Design review of an antibody Fv against a Bacteroidota disulfide oxidoreductase

The target is a disulfide oxidoreductase from Bacteroidota, or possibly one domain of it: MSRKIKLIWDFKGPVCLKTAEHHAIHLKEFAQMENLPFYDIGFIEISEMHANAFVIVDDINMKTYRDALKPHRGELG

The starting Fv is: VH: QVQLVQSGAEVKKPGASVKVSCKAFGYTFTLYYIHWVRQAPGQGLEWVGWIYLDNGNTRYAQKFQGRVTMTRDTSISTAYMELSRLRSDDTAVYYCARREIGGSPALDSWGQGTMVTVSS VL: DIQMTQSPSSVSASVGDRVTIACQASQYIDWLINWYQQRPGKAPQLLIYAEDNLASGVPSRFSGSGSGTDFTLTINSLQPEDFATYYCQQSFNGILTFGGGTKLEIK

The two are predicted to dock like this:
Amino acid sequence: MSRKIKLIWDFKGPVCLKTAEHHAIHLKEFAQMENLPFYDIGFIEISEMHANAFVIVDDINMKTYRDALKPHRGELG
Amino acid sequence: QVQLVQSGAEVKKPGASVKVSCKAFGYTFTLYYIHWVRQAPGQGLEWVGWIYLDNGNTRYAQKFQGRVTMTRDTSISTAYMELSRLRSDDTAVYYCARREIGGSPALDSWGQGTMVTVSS
Amino acid sequence: DIQMTQSPSSVSASVGDRVTIACQASQYIDWLINWYQQRPGKAPQLLIYAEDNLASGVPSRFSGSGSGTDFTLTINSLQPEDFATYYCQQSFNGILTFGGGTKLEIK
Repeated sequence: MSRKIKLIWDFKGPVCLKTAEHHAIHLKEFAQMENLPFYDIGFIEISEMHANAFVIVDDINMKTYRDALKPHRGELG
Repeated sequence: QVQLVQSGAEVKKPGASVKVSCKAFGYTFTLYYIHWVRQAPGQGLEWVGWIYLDNGNTRYAQKFQGRVTMTRDTSISTAYMELSRLRSDDTAVYYCARREIGGSPALDSWGQGTMVTVSS
Repeated sequence: DIQMTQSPSSVSASVGDRVTIACQASQYIDWLINWYQQRPGKAPQLLIYAEDNLASGVPSRFSGSGSGTDFTLTINSLQPEDFATYYCQQSFNGILTFGGGTKLEIK
């Protein structure tokens, strides 16, 4: 079964949303520079002190993203 | 200095329930997950579940689904784990441990443990 | 669920020895693991996180590595305080699974 993997970076603190937004820009730049496919790239505000950035990739590409960008955690996407 | 202090030892009969508390000191309570991990005498570590203290969301290991409830009270920086319909093989030390957001999911601080003995 | 198989279950070694502890995932998880040290009668303590990062205060004689489903903890030049039980742990998909533990005993 082909899995979709959501790679996640969590940010905390008063500037967490802006930090997450900037990280999502870096994710998109990486994917473009490396010519790597993805399903989605974005960022989400969880609370005023917690936000995350993410990329959703096919399992076949997960290790390339993981090893280069060092996400904090992974989930089925 | 981060410290997690758990409630004292409990002795219960089969079929009863137990509620263990875990009070947090030295950090912002709501930016952490609290995990519960148990260890039967002479055995290894077994994950029970977690609660995200920010919103109260929980995840339980399948083995405990339907018997465990994790809650928190942010006003007193305390997390709780309640296990119902106790059996003798629930005898274990129950640890709370924290996982900080913003890094790899690792349990970086542990409570002292709470011994729960279930005997007939 | 992903199982973590840890080997050996126990090992006897002397101060100064090099010891390697292995941990294997039951399926390809392609995710980094953590290691914990537990001394007798004490709570576990984080030793290594995200495969090869030492937790605060952990001496450099400890190291971690891994590839695919196979992960190792290495202790170079064992010290008396290193005789304890060691656990690996994975956290993919928001759940945790521990290995069965490896008890390191003085020879």

The site lies mostly on the target's strands, with a helix and several loops alongside, and is rich in basic residues. Binder residues are always marked heavy or light, and all others belong to the target. Numbering is sequential along each chain and follows no antibody scheme.

At the start, light D30 and light W31 meet the helix at M62 and R66, while light F92 and light N93 lie along the strand from G74 to L76. Heavy Y52, heavy E100 and heavy I101 cover the patch around K12 and H50, and heavy R99 sits near the like charge of R73. Every complex described here is a computed model, and every outcome is a prediction from such models, with nothing measured.

The first trial is light N93→L, in CDR-L3. The asparagine pairs its backbone with that of G74, hydrogen bonds to the backbone of L76 and rests against that residue. The mutation is expected to lower affinity for the target sharply, and the starting design stays the current lead. The variant cannot be placed reliably on the target. Leucine is similar in size but has no amide, which suggests that polar bonding to the strand matters here.

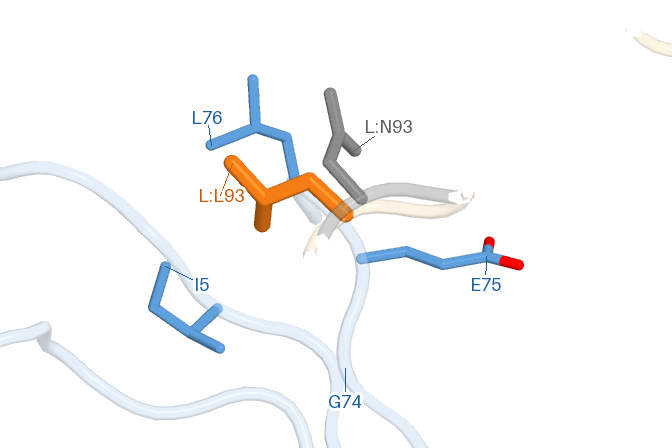
Light N93→L beside target I5, G74, E75 and L76, with the old side chain in gray, the new one in orange and the target's residues in blue. Here and below, any dashes link polar atoms that lie close in one sampled model; a bond that most other predictions lack is treated as absent in the text.

Light F92→S changes the neighboring residue, whose ring lies against I5, G74, E75 and L76. When it is introduced, the predicted complex is much weaker, and the mutation is dropped. No dependable binding geometry emerges. Serine is probably too small and polar to cover the surface between I5 and L76.

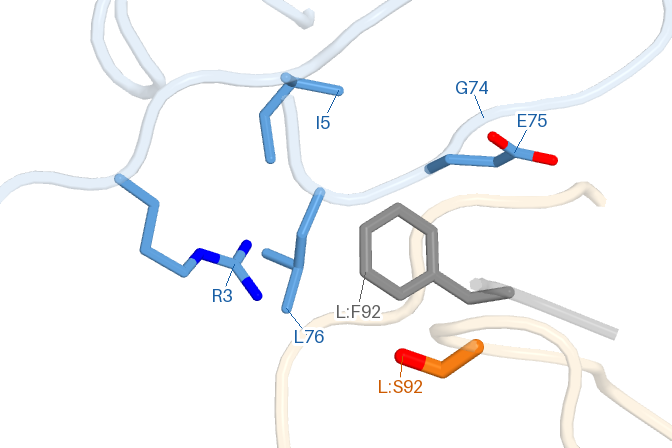
Light F92→S, overlaid on the current lead's pose, with target R3, I5, G74, E75 and L76.

Heavy L31→R replaces a CDR-H1 leucine that only grazes M49. The variant's affinity is estimated to be far lower than that of the current lead, so the leucine stays. The model settles on no clear pose, and losing so faint a contact hardly explains that. One possibility is that arginine brings an unwelcome positive charge near K12.

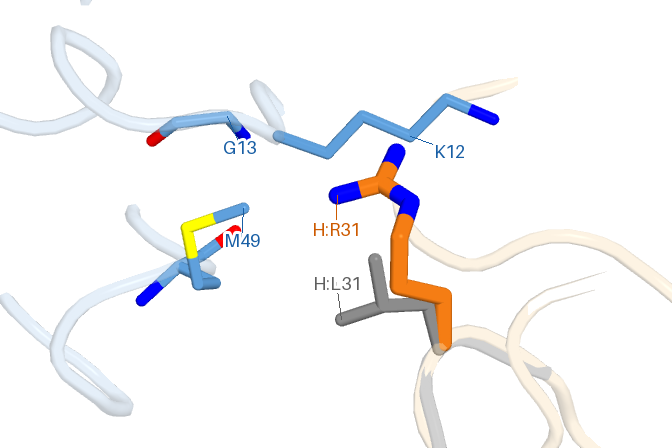
Heavy L31→R, overlaid on the current lead's pose, with target K12, G13 and M49.

Light L32→A shortens a CDR-L1 side chain that just reaches R66. The prediction classes this mutant as strongly affinity-reducing, and it is set aside. Its placement is uncertain, and the old contact again seems too slight to account for the loss. The leucine's bulk may support the loop that presents light D30 and light W31.

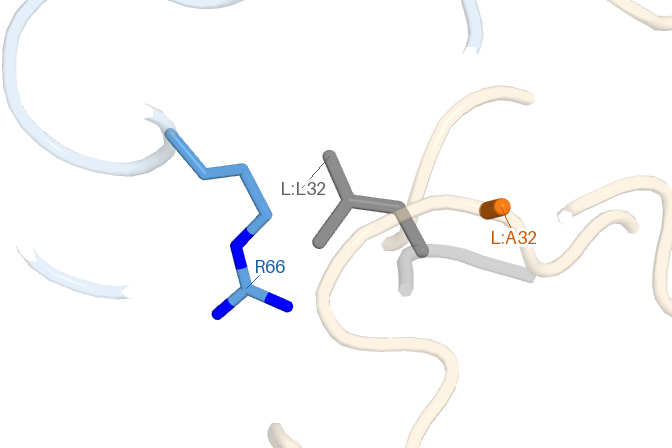
Light L32→A, overlaid on the current lead's pose, with target R66.

Heavy Y52→R, in CDR-H2, replaces a tyrosine that both packs against H50 and hydrogen bonds to it. As a variant of the current lead, it is predicted to be a much weaker binder and is not kept. There is no trustworthy complex to inspect. A flexible, positive side chain is probably a poor substitute for a ring that offers histidine a flat face and a hydroxyl.

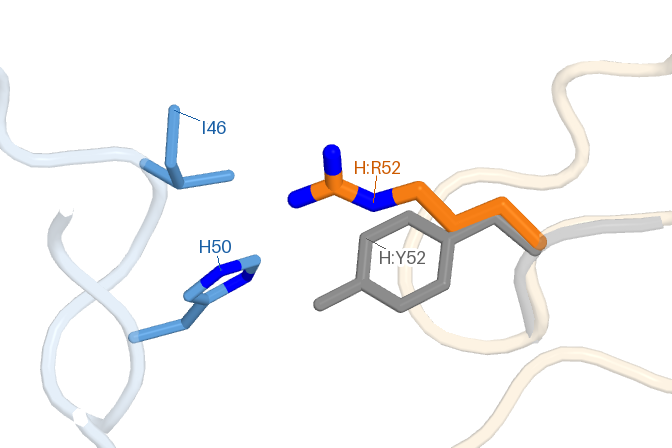
Heavy Y52→R, overlaid on the current lead's pose, with target I46 and H50.

The next trial combines heavy P105→S + light L32→F + light G94→S. The proline, in CDR-H3, brushes H72, the leucine brushes R66, and the glycine, in CDR-L3, has no steady contact. The combination is expected to raise affinity, and it becomes the current lead. Light S94 hydrogen bonds to E75 and light F32 packs against R66, while heavy S105 stays at the edge of H72. Light Y28 also gains a backbone hydrogen bond to R3. The new polar contacts plausibly extend the hold on the target, but this trial cannot divide the credit among the mutations.

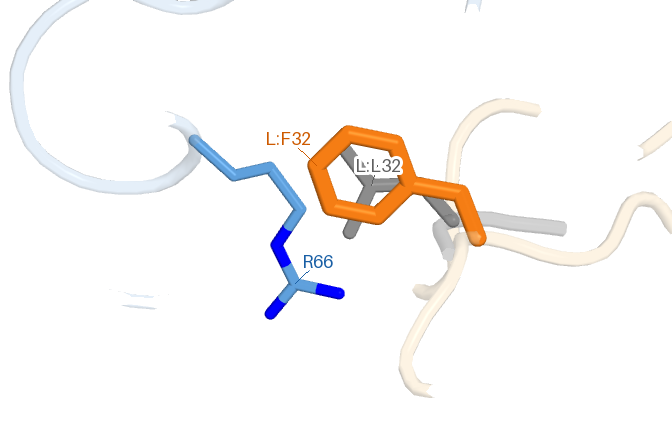
Light L32→F beside target R66.

Heavy I101→N + light D30→W + light F92→K alters three loops. The isoleucine, in CDR-H3, lies against K12 and H50. The aspartate, in CDR-L1, touches K63 and holds R66 by a salt bridge and a backbone hydrogen bond, and the phenylalanine covers I5 and G74 to L76. With these mutations, the modelled complex is much weaker, and the current lead stands. No reliable pose is found. Losing light F92 was already costly alone, and lysine seems ill suited to its nonpolar patch, though any of the three changes may contribute.

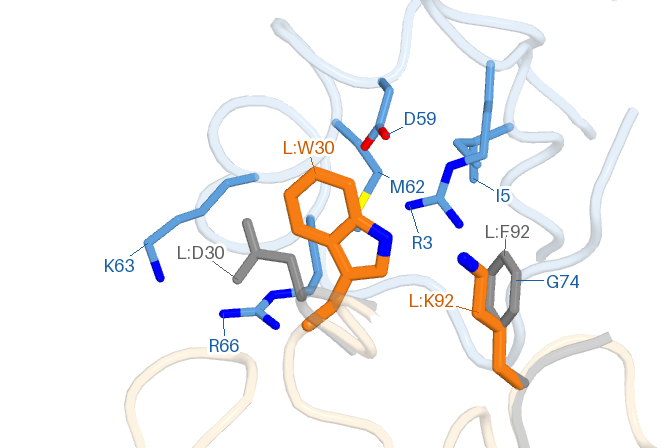
Light D30→W + light F92→K, overlaid on the current lead's pose, with target R3, I5, D59, M62, K63, R66 and G74.

Light F32→L restores the original leucine where phenylalanine now leans on R66. The variant's affinity is estimated to be close to that of the current lead, which keeps light F32. Leucine also packs against R66 in this background. Taken with the alanine result, this suggests that the position needs hydrophobic bulk but no ring, and that the earlier gain owes more to one or both serines.

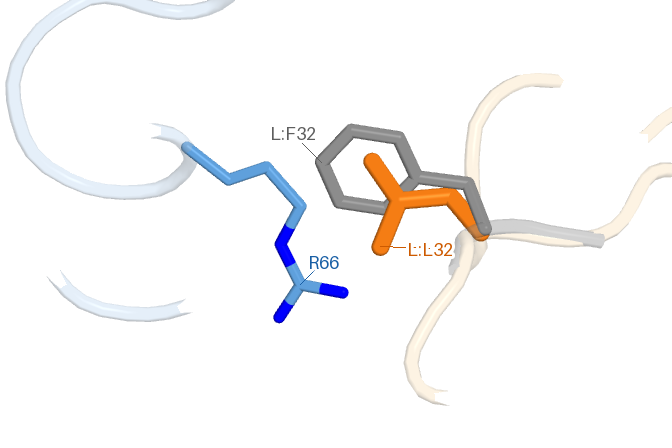
Light F32→L beside target R66.

Heavy S104→Y enlarges a CDR-H3 residue that has no consistent contact with the target. The mutant is computed to be affinity-enhancing and becomes the current lead. The tyrosine hydrogen bonds to the backbone of K70 and packs against H72, while heavy I101 shifts its packing from K12 to D10. The longer side chain probably helps by reaching a surface that serine leaves unused.

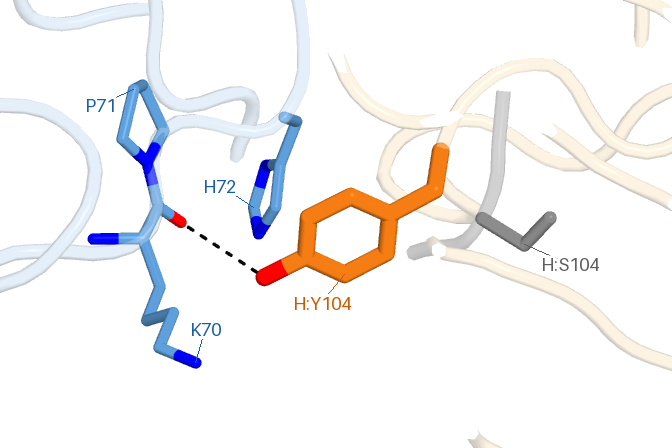
Heavy S104→Y with target K70, P71 and H72.

Heavy Y32→R + heavy Y52→M + heavy Y104→V + light D30→E follows. Heavy Y32, in CDR-H1, skims K12, heavy Y52 engages H50, and heavy Y104 meets K70 and H72. Light D30 forms salt bridges with K63 and R66, plus its backbone hydrogen bond. This variant is predicted to bind far more weakly than the current lead and is discarded. It has no well-defined pose. Removing the tyrosine contacts and adding a positive charge near K12 are both plausible causes, and the effect of the glutamate cannot be separated from them.

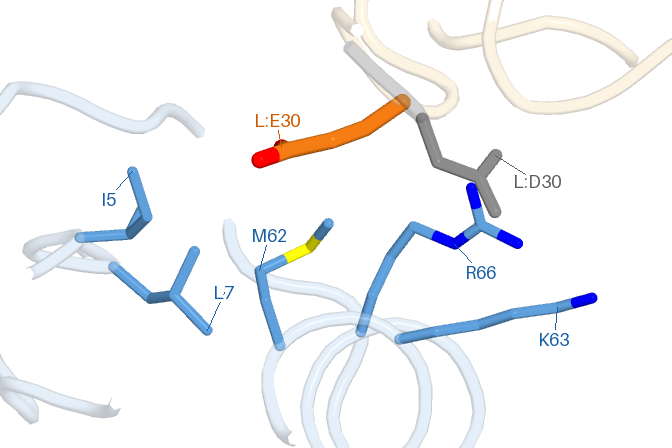
Light D30→E with target I5, L7, M62, K63 and R66.

Light E51→D shortens an acidic CDR-L2 residue in marginal contact with R66. The mutation is expected to raise affinity and is carried forward. The aspartate's contact with R66 is still marginal, although heavy L31, elsewhere in the interface, now settles against M49. The local contacts do not explain the gain, which may reflect a small change in how the Fv sits.

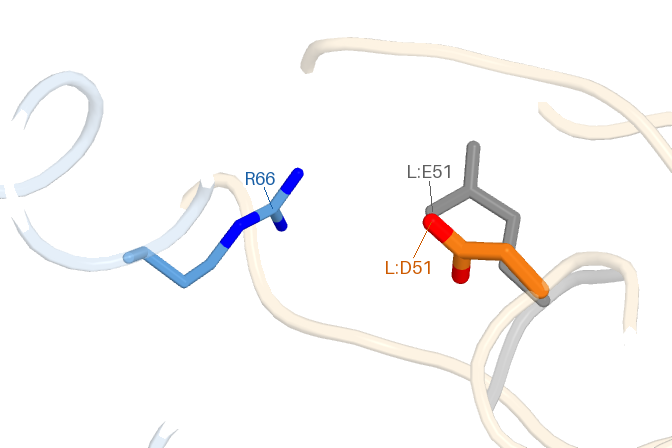
Light E51→D beside target R66.

Light S91→Y puts a ring at a CDR-L3 position with no steady target contact. When it is introduced, the predicted complex is about as tight as before, and the current lead retains serine. The tyrosine does pack against R73, so an added contact need not bring a predicted benefit. The cost of fitting the ring may offset what it gains.

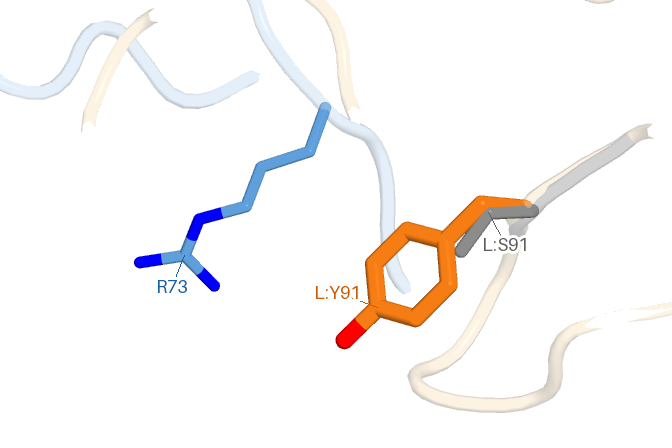
Light S91→Y beside target R73.

Heavy Y104→S + heavy S105→P + light D51→A returns CDR-H3 to its starting sequence and removes the CDR-L2 acid. The tyrosine lies along K70, P71 and H72 and bonds to the K70 backbone. The serine lightly touches H72 and R73, as the aspartate does R66. Affinity is estimated to be far lower than that of the current lead, which is unchanged. The variant cannot be positioned with confidence. The loss fits the earlier gains at these positions, without showing which matters most.

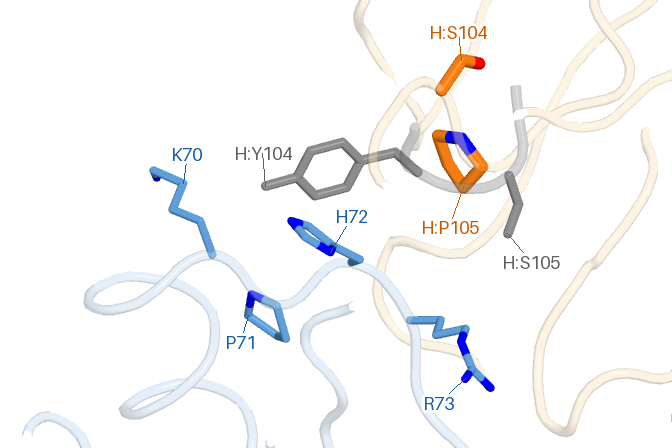
Heavy Y104→S + heavy S105→P with target K70, P71, H72 and R73.

Heavy L31→V + heavy I101→H + heavy Y104→W + light W31→L spans the interface. Heavy L31 rests on M49, heavy I101 on D10, K12 and H50, and heavy Y104 on K70 to H72. Light W31 sits among L7, M62, R66, P71, R73 and G74. The prediction classes the mutant as strongly affinity-reducing, and none of its changes is kept. No credible pose results. Leucine probably cannot fill the broad space that light W31 occupies between helix and strands, but that mutation is not tested alone.

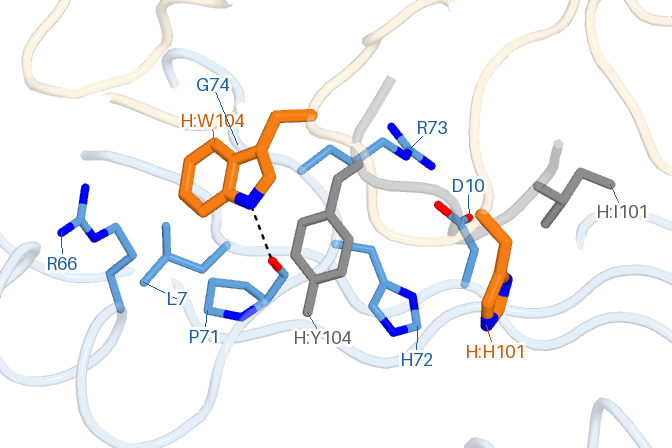
Heavy Y104→W + heavy I101→H with target L7, D10, R66, P71, H72, R73 and G74.

Heavy F29→D + heavy L53→P + heavy G103→R + heavy Y104→Q touches all three heavy CDRs. Of the old residues, only the tyrosine has steady contacts, along K70 to H72. The variant is predicted to be a stronger binder and becomes the current lead. Heavy D29 forms a salt bridge with K12 as heavy E100 loses its own, and heavy L31 gains packing on K12. Heavy Q104 rests against K70, heavy R103 grazes H72, and heavy P53 makes no steady contact. Light D51 gains a salt bridge with R66, while light F32 loses a contact with K70. Better charge pairing may underlie the gain, though no single mutation can be credited.

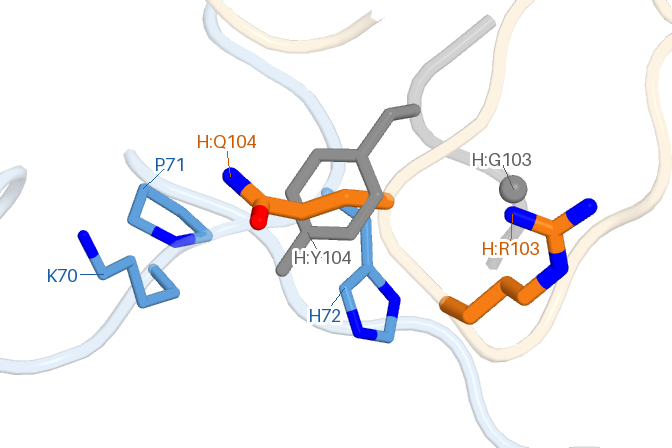
Heavy Y104→Q + heavy G103→R with target K70, P71 and H72.

Light D30→Y replaces the aspartate that pairs with K63 and R66 and makes a backbone hydrogen bond to R66. The mutation is expected to lower affinity, so the aspartate stays. Tyrosine hydrogen bonds to R3 and D59 and packs against I5, D59 and M62. Light F32 gains contacts and light D52 pairs with R66, but heavy I101 loses D10, heavy Q104 loses K70 and light W31 loses R73. The new contacts apparently fail to repay the lost salt bridges and the disturbed packing.

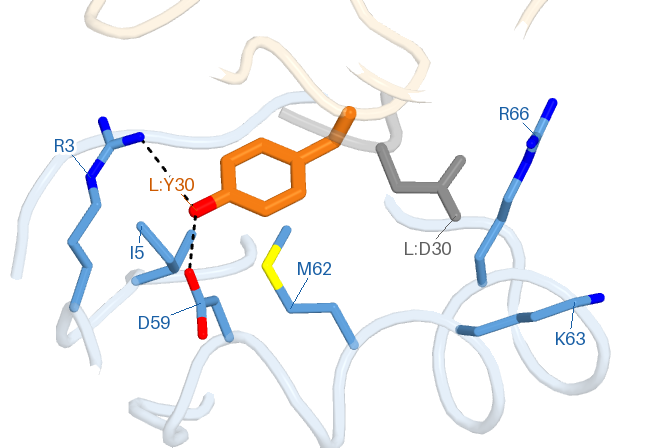
Light D30→Y with target R3, I5, D59, M62, K63 and R66.

Heavy I101→V trims the side chain that lies against D10, K12 and H50. With valine, the modelled complex is essentially no different in strength, and the current lead keeps isoleucine. Valine still packs against D10 and H50 and makes a backbone hydrogen bond to K12. Heavy E100 regains its salt bridge with K12, and heavy Q104 reaches H72. A slightly smaller branched side chain seems to do the same job.

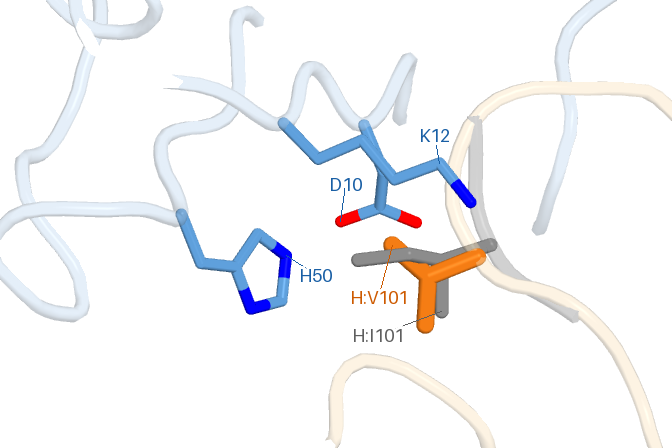
Heavy I101→V with target D10, K12 and H50.

Light D30→W, now made alone, again replaces the acid that pairs with K63 and R66. The variant's affinity is estimated to be far lower than that of the current lead, and it is not adopted. Tryptophan packs against I5, D59 and M62 without the hydrogen bonds that tyrosine makes. Light F32 and light A50 gain contacts, but light W31 loses R73 and G74, and heavy Q104 loses K70. Both aromatic replacements suggest that bulk here sacrifices charge pairing and unsettles the neighboring light W31.

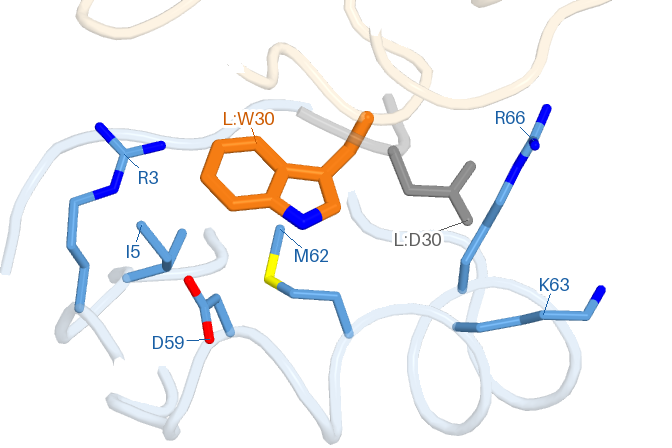
Light D30→W with target R3, I5, D59, M62, K63 and R66.

The best design overall is the current lead, which carries heavy F29→D + heavy L53→P + heavy G103→R + heavy S104→Q + heavy P105→S + light L32→F + light E51→D + light G94→S. It is predicted to bind far better than the starting Fv, and its interface is modelled with confidence.

Its sequence is: VH: QVQLVQSGAEVKKPGASVKVSCKAFGYTDTLYYIHWVRQAPGQGLEWVGWIYPDNGNTRYAQKFQGRVTMTRDTSISTAYMELSRLRSDDTAVYYCARREIGRQSALDSWGQGTMVTVSS VL: DIQMTQSPSSVSASVGDRVTIACQASQYIDWFINWYQQRPGKAPQLLIYADDNLASGVPSRFSGSGSGTDFTLTINSLQPEDFATYYCQQSFNSILTFGGGTKLEIK

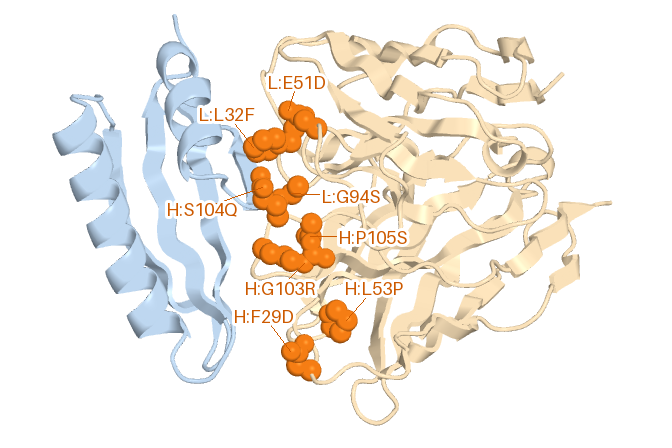
The whole final complex, with the target in pale blue, the binder in pale orange and the side chains that differ from the start as orange spheres.

Against this target, the predictions favor aromatic packing flanked by acids that meet its basic side chains. The packing comes from light W31 between helix and strands, light F92 over I5 and L76, and heavy Y52 on H50, although the case for light W31 rests mainly on its contacts. The acids are light D30 at K63 and R66, light D51 at R66, where aspartate is preferred to glutamate, and heavy D29 at K12. Along the strand from G74 to L76, the favored design uses the small hydrogen-bonding side chains of light N93 and light S94. Heavy D29 and light S94 are supported only as parts of combinations.

The predictions allow leucine or phenylalanine at light 32, and isoleucine or valine at heavy 101. At heavy 104 they favor a side chain that reaches K70, as tyrosine does alone and glutamine does in combination. They disfavor shrinking light 32 to alanine or light 92 to serine, replacing the amide at light 93 with leucine, placing arginine at heavy 31 or heavy 52, and trading the acid at light 30 for a large ring, even one that finds new contacts.